Side-chain changes in a nanobody modelled against a ubiquinol-cytochrome c chaperone domain

The surface covered by the nanobody was a largely helical face of a ubiquinol-cytochrome c chaperone domain-containing protein, with aromatic and aliphatic side chains lying among charged ones. All structures and outcomes described here were model predictions, and none was tested by experiment.

Target sequence: MFLDRWLKPRPAKLAGAKLYASAVGQARSAAFYRDYGVRDSLEGRFELFSLHVIFLVERLKGQGEAAAEASQAVFDAYVKGLDDAFREIGVSDTAVGKKMKKLAGAFYGRLKAYDDAIGGLPETTATREFIARTALEERSEGDAAALTTYVIKVREALAAQPLDALLQGDVTWPNP

Starting binder sequence: EVQLVESGGGLVQAGGSLRLSCVASGITISNRIMAWYRQPPGNERDWVATISPRYTLYADSVKGRFTVSRDNAKNTLYLQMNSLEPEDTATYYCWDFRKYIWGQGTLVTVSS

Predicted complex (target, then binder):
Amino acid sequence: MFLDRWLKPRPAKLAGAKLYASAVGQARSAAFYRDYGVRDSLEGRFELFSLHVIFLVERLKGQGEAAAEASQAVFDAYVKGLDDAFREIGVSDTAVGKKMKKLAGAFYGRLKAYDDAIGGLPETTATREFIARTALEERSEGDAAALTTYVIKVREALAAQPLDALLQGDVTWPNP
Amino acid sequence: EVQLVESGGGLVQAGGSLRLSCVASGITISNRIMAWYRQPPGNERDWVATISPRYTLYADSVKGRFTVSRDNAKNTLYLQMNSLEPEDTATYYCWDFRKYIWGQGTLVTVSS
Repeated sequence: MFLDRWLKPRPAKLAGAKLYASAVGQARSAAFYRDYGVRDSLEGRFELFSLHVIFLVERLKGQGEAAAEASQAVFDAYVKGLDDAFREIGVSDTAVGKKMKKLAGAFYGRLKAYDDAIGGLPETTATREFIARTALEERSEGDAAALTTYVIKVREALAAQPLDALLQGDVTWPNP
Repeated sequence: EVQLVESGGGLVQAGGSLRLSCVASGITISNRIMAWYRQPPGNERDWVATISPRYTLYADSVKGRFTVSRDNAKNTLYLQMNSLEPEDTATYYCWDFRKYIWGQGTLVTVSS
């Protein structure tokens, strides 16, 4: 057993970057495209990245100043990560800035719509409609019910994990 | 206690301009992510614009017509709205990302 017994926690800014990296790793699971019918495209990837960042923002809201700072750092890392992802798939330098602004701006619409939709839980109709409209882009191939079950599982899993662990950037995701 | 208080709404003709204000208390708005949302009559609250230390972002429907800004000395967020259209009729809300709080809203009515 080799625990590093530091007396001071990592800065909230560092934790936000780690949480974002973990969310991206989860959002890249092939299961979302293969089994849930998310389109494997720039738009589908944006919706999954955004959704997983939204999960973290929801978990951290109302949890004190360190959590609020970590949440802002998660979003800052997400904005930088969108730029990196566009360049990785070959979007030109001249187009990246415009695409970045459009998609990063759309996040705030998603965040509000998500908050409204989950307010109806445990009744799932609004959450399913949100998922169908966003992650599944209203496509008939999409499985809104299954992806909504995943949303509920993630929310429960994050709520059960200690805030102190999240503030060190440590998060465990349920299987997609 | 954190409060956001919007003002500056009113009746304006299409093509006109308005500036909305959001005065914050209990927080310092510098270096924060803050946003404007609007709720058209009978509809859901829609995102309009966001300001952060690094960027400003706009919904496609308002880009080029609206400008978000802040005055740190007055602890006030602004939304300058130009070339107003009847579709801009809504209650406008100020929002803070870190505290996840809303103002009470200010009504903007754009007549044709």

Residues were numbered sequentially along each chain, without an antibody numbering scheme. In the starting model, the binder's Ile33, Trp47, Thr50 and Trp95 surrounded the target's Tyr108, while its third complementarity-determining region (CDR3) reached the target's Val57 and the stretch from Glu65 to Gln72. Each variant was made from, and compared with, the best design so far, termed the incumbent.

Variant F97M was predicted to be affinity-lowering. In CDR3, Phe97 had packed against the target's Val57, Ser71 and Gln72, whereas the methionine variant could not be placed reliably. A flexible chain may have been a poor substitute for a rigid ring.

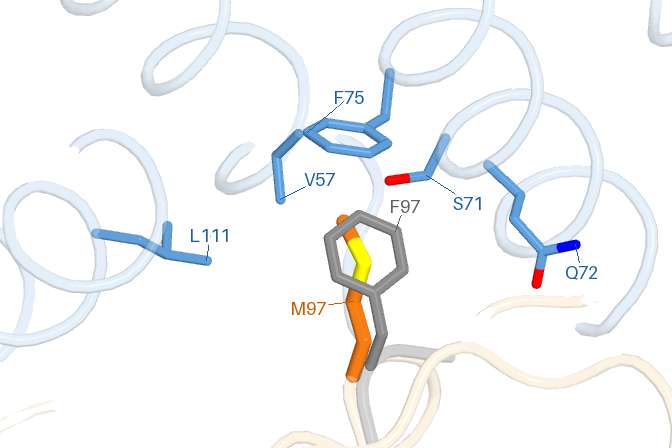
F97M is shown near target Val57, Ser71 and Gln72, with the old side chain gray, the new one orange and target residues blue. In every panel, a dashed line is a polar contact in that particular model; the text follows the consensus of the predictions, so the two can differ.

R98K+K99L likely left complex formation about unaffected, and the incumbent stood. In CDR3, Lys98 preserved the arginine's salt bridge to the target's Glu65 and its packing on Ala68 and Glu69, but no longer reached Gln72. Lys99 had only grazed the target, and leucine found no lasting contact. The binder's Asn31 also lost its backbone hydrogen bond to Gln72, at little apparent cost.

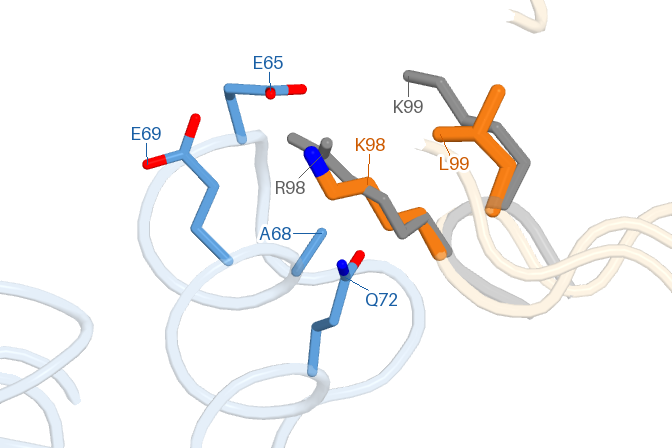
R98K+K99L is shown beside target Glu65, Ala68, Glu69 and Gln72.

L57G+R98M was expected to lower affinity greatly. Glycine removed the CDR2 side chain that had rested on the target's Lys101 and Ala104, and methionine removed the charge paired with Glu65. No dependable binding mode emerged, and the two effects could not be separated.

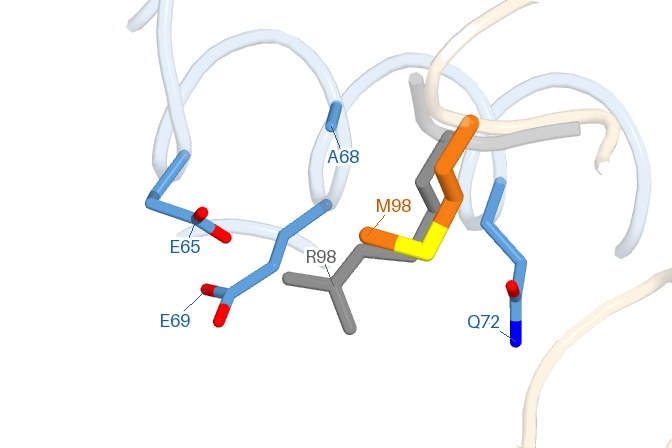
R98M is shown beside target Glu65, Ala68, Glu69 and Gln72.

With I33T+Y100E introduced, predicted affinity fell sharply. Ile33 of CDR1 had packed on the target's Gln72, Phe75 and Tyr108, and Tyr100 of CDR3 had lain across Val57, Lys61 and Leu111 while hydrogen-bonding to Asp115. The variant's placement was uncertain, but both mutations reduced nonpolar surface, and glutamate may have been repelled by Asp115.

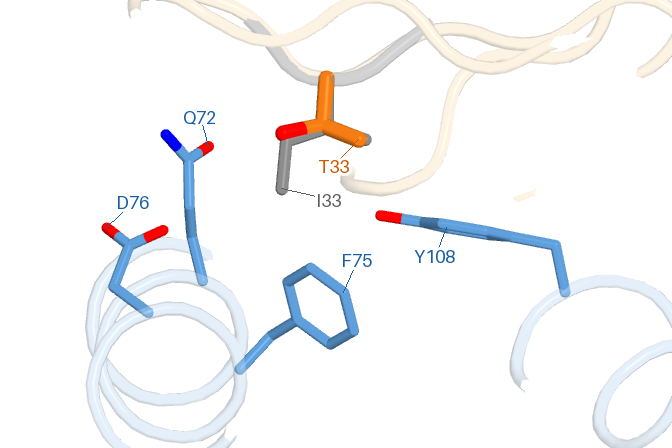
I33T is overlaid on the earlier pose, near target Gln72, Phe75 and Tyr108.

The computed outcome of F97I for engagement of the target was a large loss, with no well-defined complex. Isoleucine is hydrophobic but short and branched, which suggested that the site at the target's Val57, Ser71 and Gln72 needed the shape of a ring as well as nonpolar character.

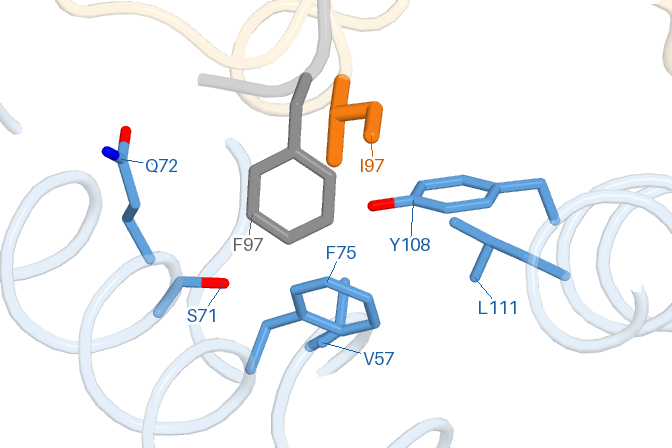
F97I is overlaid on the earlier pose, near target Val57, Ser71 and Gln72.

With T50L+L57D in place, the modelled binder plausibly bound far worse. In CDR2, leucine added bulk where Thr50 had touched the target's Tyr108, and aspartate put a charge where Leu57 had packed on Lys101 and Ala104. Crowding or the cost of burying that charge could have contributed, although the model was too uncertain to tell.

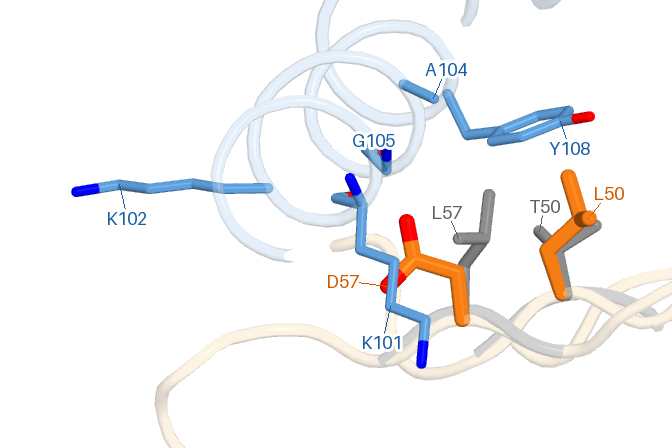
T50L+L57D is overlaid on the earlier pose, near target Lys101, Ala104 and Tyr108.

Variant Y55L+L57H was classed by the prediction as strongly affinity-lowering. Tyr55 of CDR2 had only brushed the target's Phe75 and Val79, while Leu57 had made firmer contact with Lys101 and Ala104. The variant had no trustworthy pose, but histidine may have been too polar for that patch.

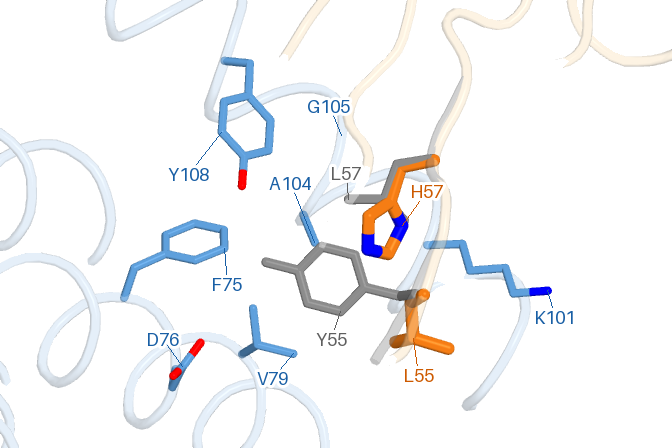
Y55L+L57H is overlaid on the earlier pose, near target Phe75, Val79, Lys101 and Ala104.

Y55V+L57V likely disfavored complex formation by a wide margin, and its modelled position was again unresolved. Both side chains became smaller while remaining nonpolar, so they may have fallen short of the target's Val79 and Ala104. The starting design remained the incumbent.

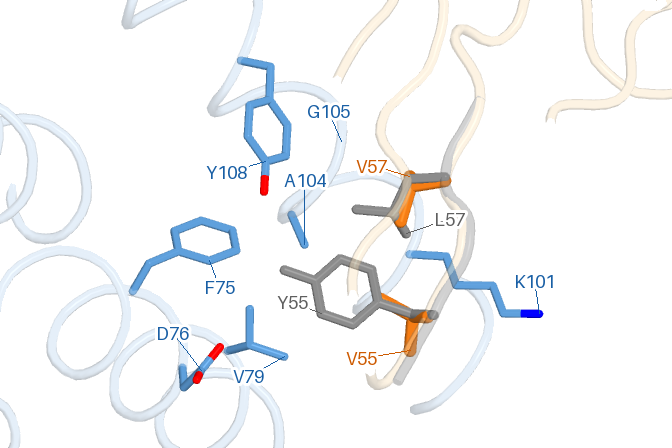
Y55V+L57V is overlaid on the earlier pose, near target Phe75, Val79, Lys101 and Ala104.

R32Y+K99Y was expected to raise affinity greatly, and it became the incumbent. Arg32 of CDR1 and Lys99 of CDR3 had scarcely met the target's Gln72 and Glu65, respectively. Tyr32 now hydrogen-bonded to Glu69, and Tyr99 packed on Ala68. Elsewhere, the binder's Ile33 gained a backbone hydrogen bond to Gln72, its Asp60 formed a salt bridge with Lys102, and its Phe97 reached Tyr108. The interface appeared to have settled more closely as a whole, though neither tyrosine could be credited alone.

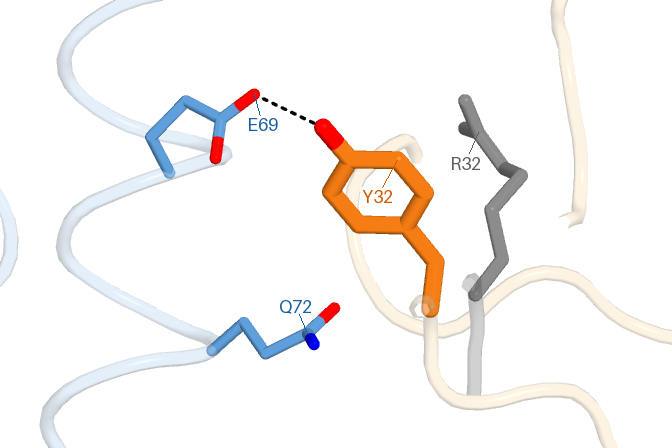
R32Y is shown beside target Glu69 and Gln72.

With I33L+T50Y introduced, modelled affinity dropped steeply, and no credible arrangement of the complex was found. Both Ile33 and Thr50 had packed on the target's Tyr108, so altered branching at one position and a large ring at the other may have spoiled the fit around it.

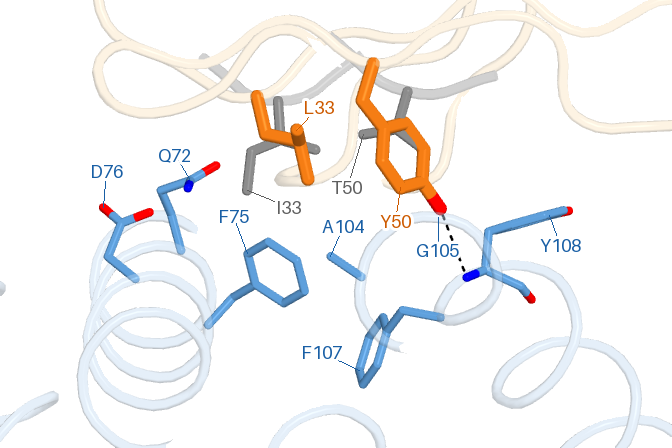
I33L+T50Y is shown near target Gln72, Phe75 and Tyr108.

The predicted outcome of T50I+F97W for engagement was a loss. Ile50 still touched the target's Tyr108, while Trp97 gave up Gln72 but reached Phe107 and Leu111 and hydrogen-bonded to Ser71. The binder's Trp47 and Tyr55 gained hydrogen bonds, but its framework Tyr37 lost one to the backbone of Tyr108, and CDR2 lost packing on Val79 and Gly105. These mixed changes did not clearly explain the result.

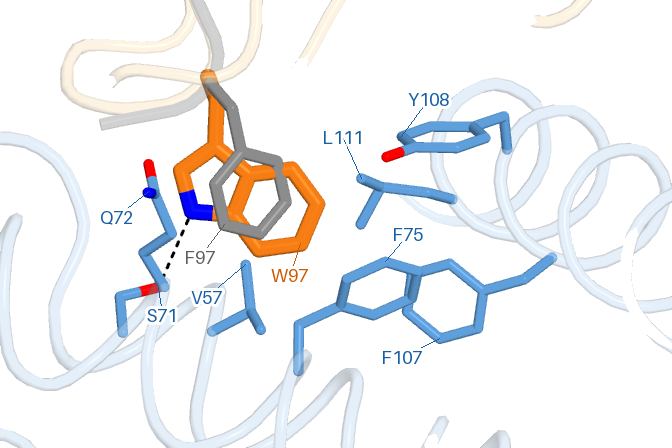
F97W is shown among target Val57, Ser71, Phe75, Phe107, Tyr108 and Leu111.

With I33H+R98Y in place, binding was plausibly much weaker in the model. His33 hydrogen-bonded to the target's Asp76 and Tyr108 but lost the isoleucine's packing on Tyr108. Tyr98 lay along Glu65, Ala68 and Glu69, where the incumbent's arginine had packed only on Ala68. The new contacts may not have repaid the cost of placing a polar ring beside the target's aromatic residues.

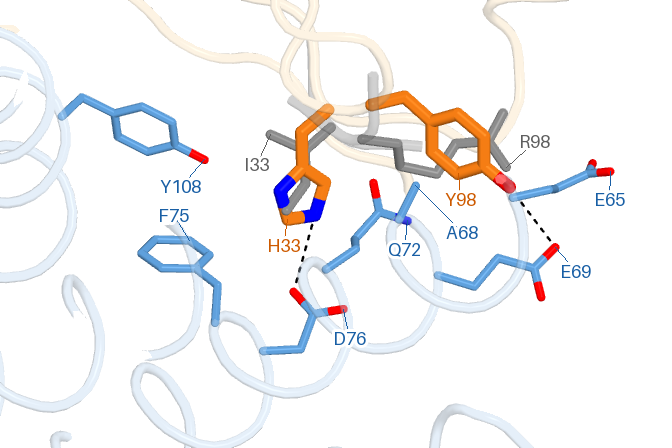
I33H+R98Y is shown near target Glu65, Ala68, Glu69, Phe75, Asp76 and Tyr108.

Variant I33L+T50F was computed to be strongly affinity-lowering. Leu33 kept the backbone hydrogen bond to the target's Gln72 but packed only on Phe75, while Phe50 touched Ala104 as well as Tyr108. The binder also lost its Tyr37 hydrogen bond, its Asp60 salt bridge and the contact of its Leu57 with Gly105, suggesting that the pair had shifted it on the target.

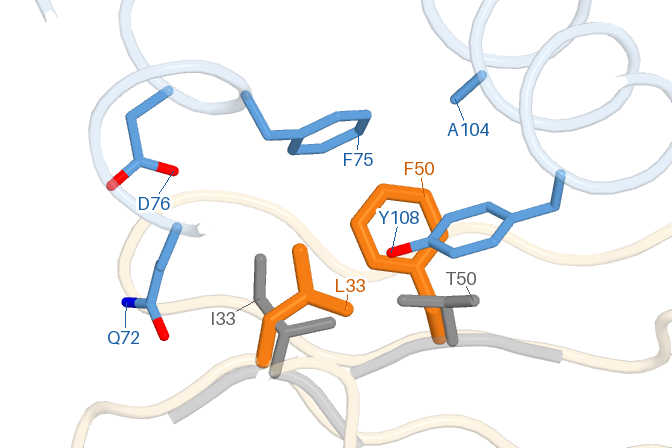
I33L+T50F is shown near target Phe75, Ala104 and Tyr108.

L57F likely favored complex formation, and it was carried forward. Phenylalanine retained the leucine's contacts with the target's Lys101, Ala104 and Gly105 and added Phe75, while the binder's Tyr55 came to rest on Lys101. This single mutation suggested that the flat patch left by alanine and glycine suited a broad nonpolar ring, consistent with the earlier losses involving smaller or more polar residues.

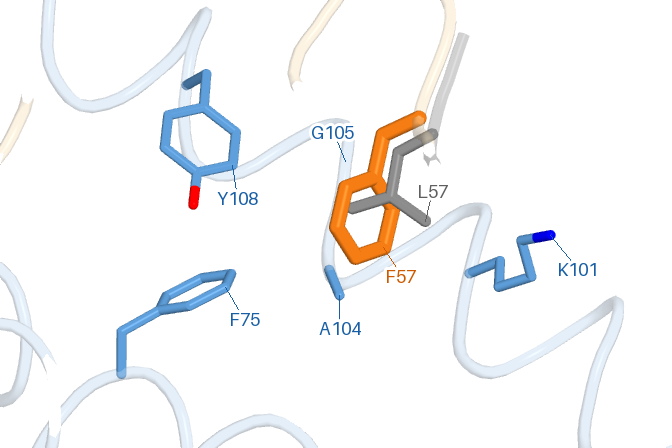
L57F is shown against target Phe75, Lys101, Ala104 and Gly105.

R98M+Y100W was expected to raise affinity, and it replaced the incumbent. Tyr100 by then packed only on the target's Val57 and Lys61, whereas tryptophan also covered Glu58, Leu111 and Asp115. Met98 kept the contact with Ala68 and made a backbone-to-backbone hydrogen bond with Gly62, on which the binder's Tyr99 now packed. The binder's Tyr32 traded its Glu69 hydrogen bond for packing on Gln72, and its Tyr55 left Lys101. The broader ring may have helped, although its effect was not isolated. Arginine was evidently dispensable in this setting, which cast suspicion on glycine in the earlier L57G+R98M variant.

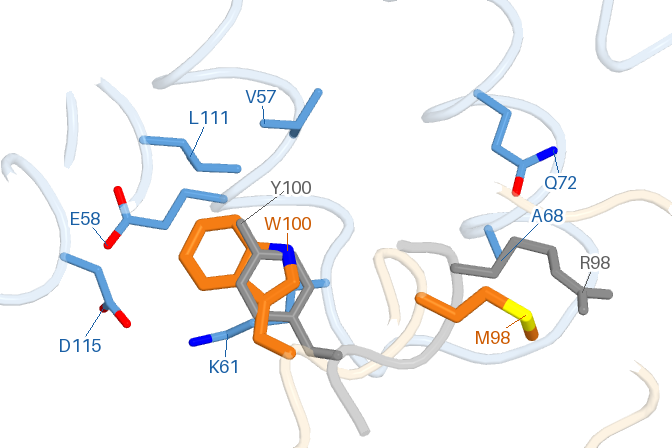
R98M+Y100W is shown near target Val57, Glu58, Lys61, Ala68, Leu111 and Asp115.

With F97M introduced into this incumbent, predicted affinity fell. Phenylalanine had packed on the target's Val57, Ser71, Gln72 and Tyr108, but methionine retained only Val57, and the binder's Tyr55 lost contact with Met100. As in the starting design, the ring appeared to fill a space that a thin chain could not.

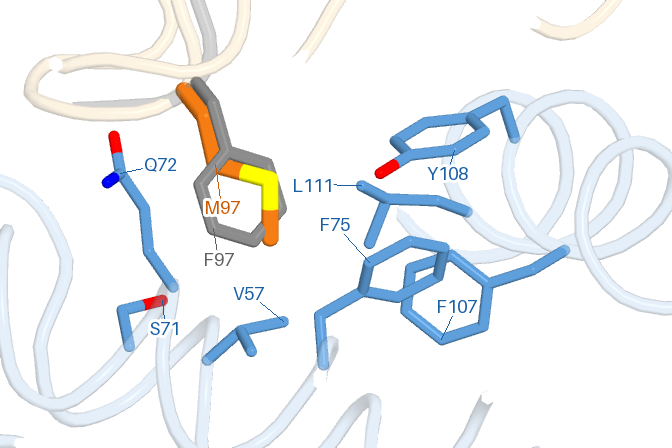
F97M is shown among target Val57, Ser71, Gln72 and Tyr108.

The best design overall carried R32Y+L57F+R98M+K99Y+Y100W. It was predicted to bind far better than the starting design, and its interface was modelled with confidence.

Final binder sequence: EVQLVESGGGLVQAGGSLRLSCVASGITISNYIMAWYRQPPGNERDWVATISPRYTFYADSVKGRFTVSRDNAKNTLYLQMNSLEPEDTATYYCWDFMYWIWGQGTLVTVSS

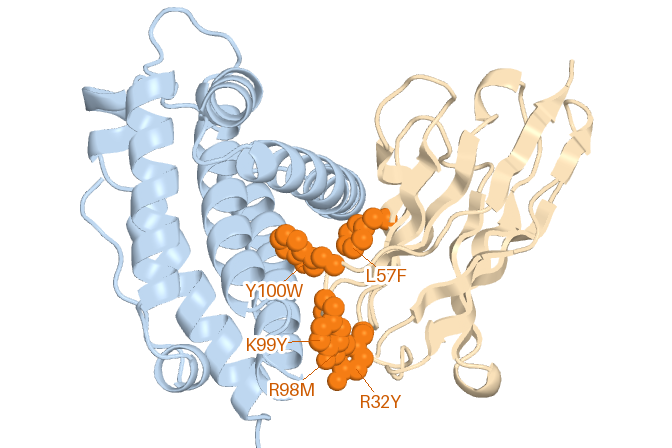
The final complex is shown with the target pale blue, the binder pale orange and the side chains that differ from the start as orange spheres.

Taken together, the predictions favored a close nonpolar fit around the target's Phe75 and Tyr108. The binder supplied it with Ile33, a small Thr50, Trp47, Trp95 and Phe97, supported by the hydrogen bond from its Tyr37 and the salt bridge from its Asp60. Single mutations gave the firmest evidence, favoring phenylalanine at binder position 97, against the target's Val57, Ser71 and Gln72, and at binder position 57, over Ala104 and Gly105. Paired mutations favored tyrosines at binder positions 32 and 99 in place of weakly engaged positive charges, and tryptophan at 100 with methionine at 98. The predictions argued against methionine or isoleucine at binder position 97. Less directly, since these were changed only in pairs, they argued against replacing the binder's Ile33, enlarging its Thr50, shrinking its Tyr55, or placing small or polar residues at its position 57 or an acid at 100.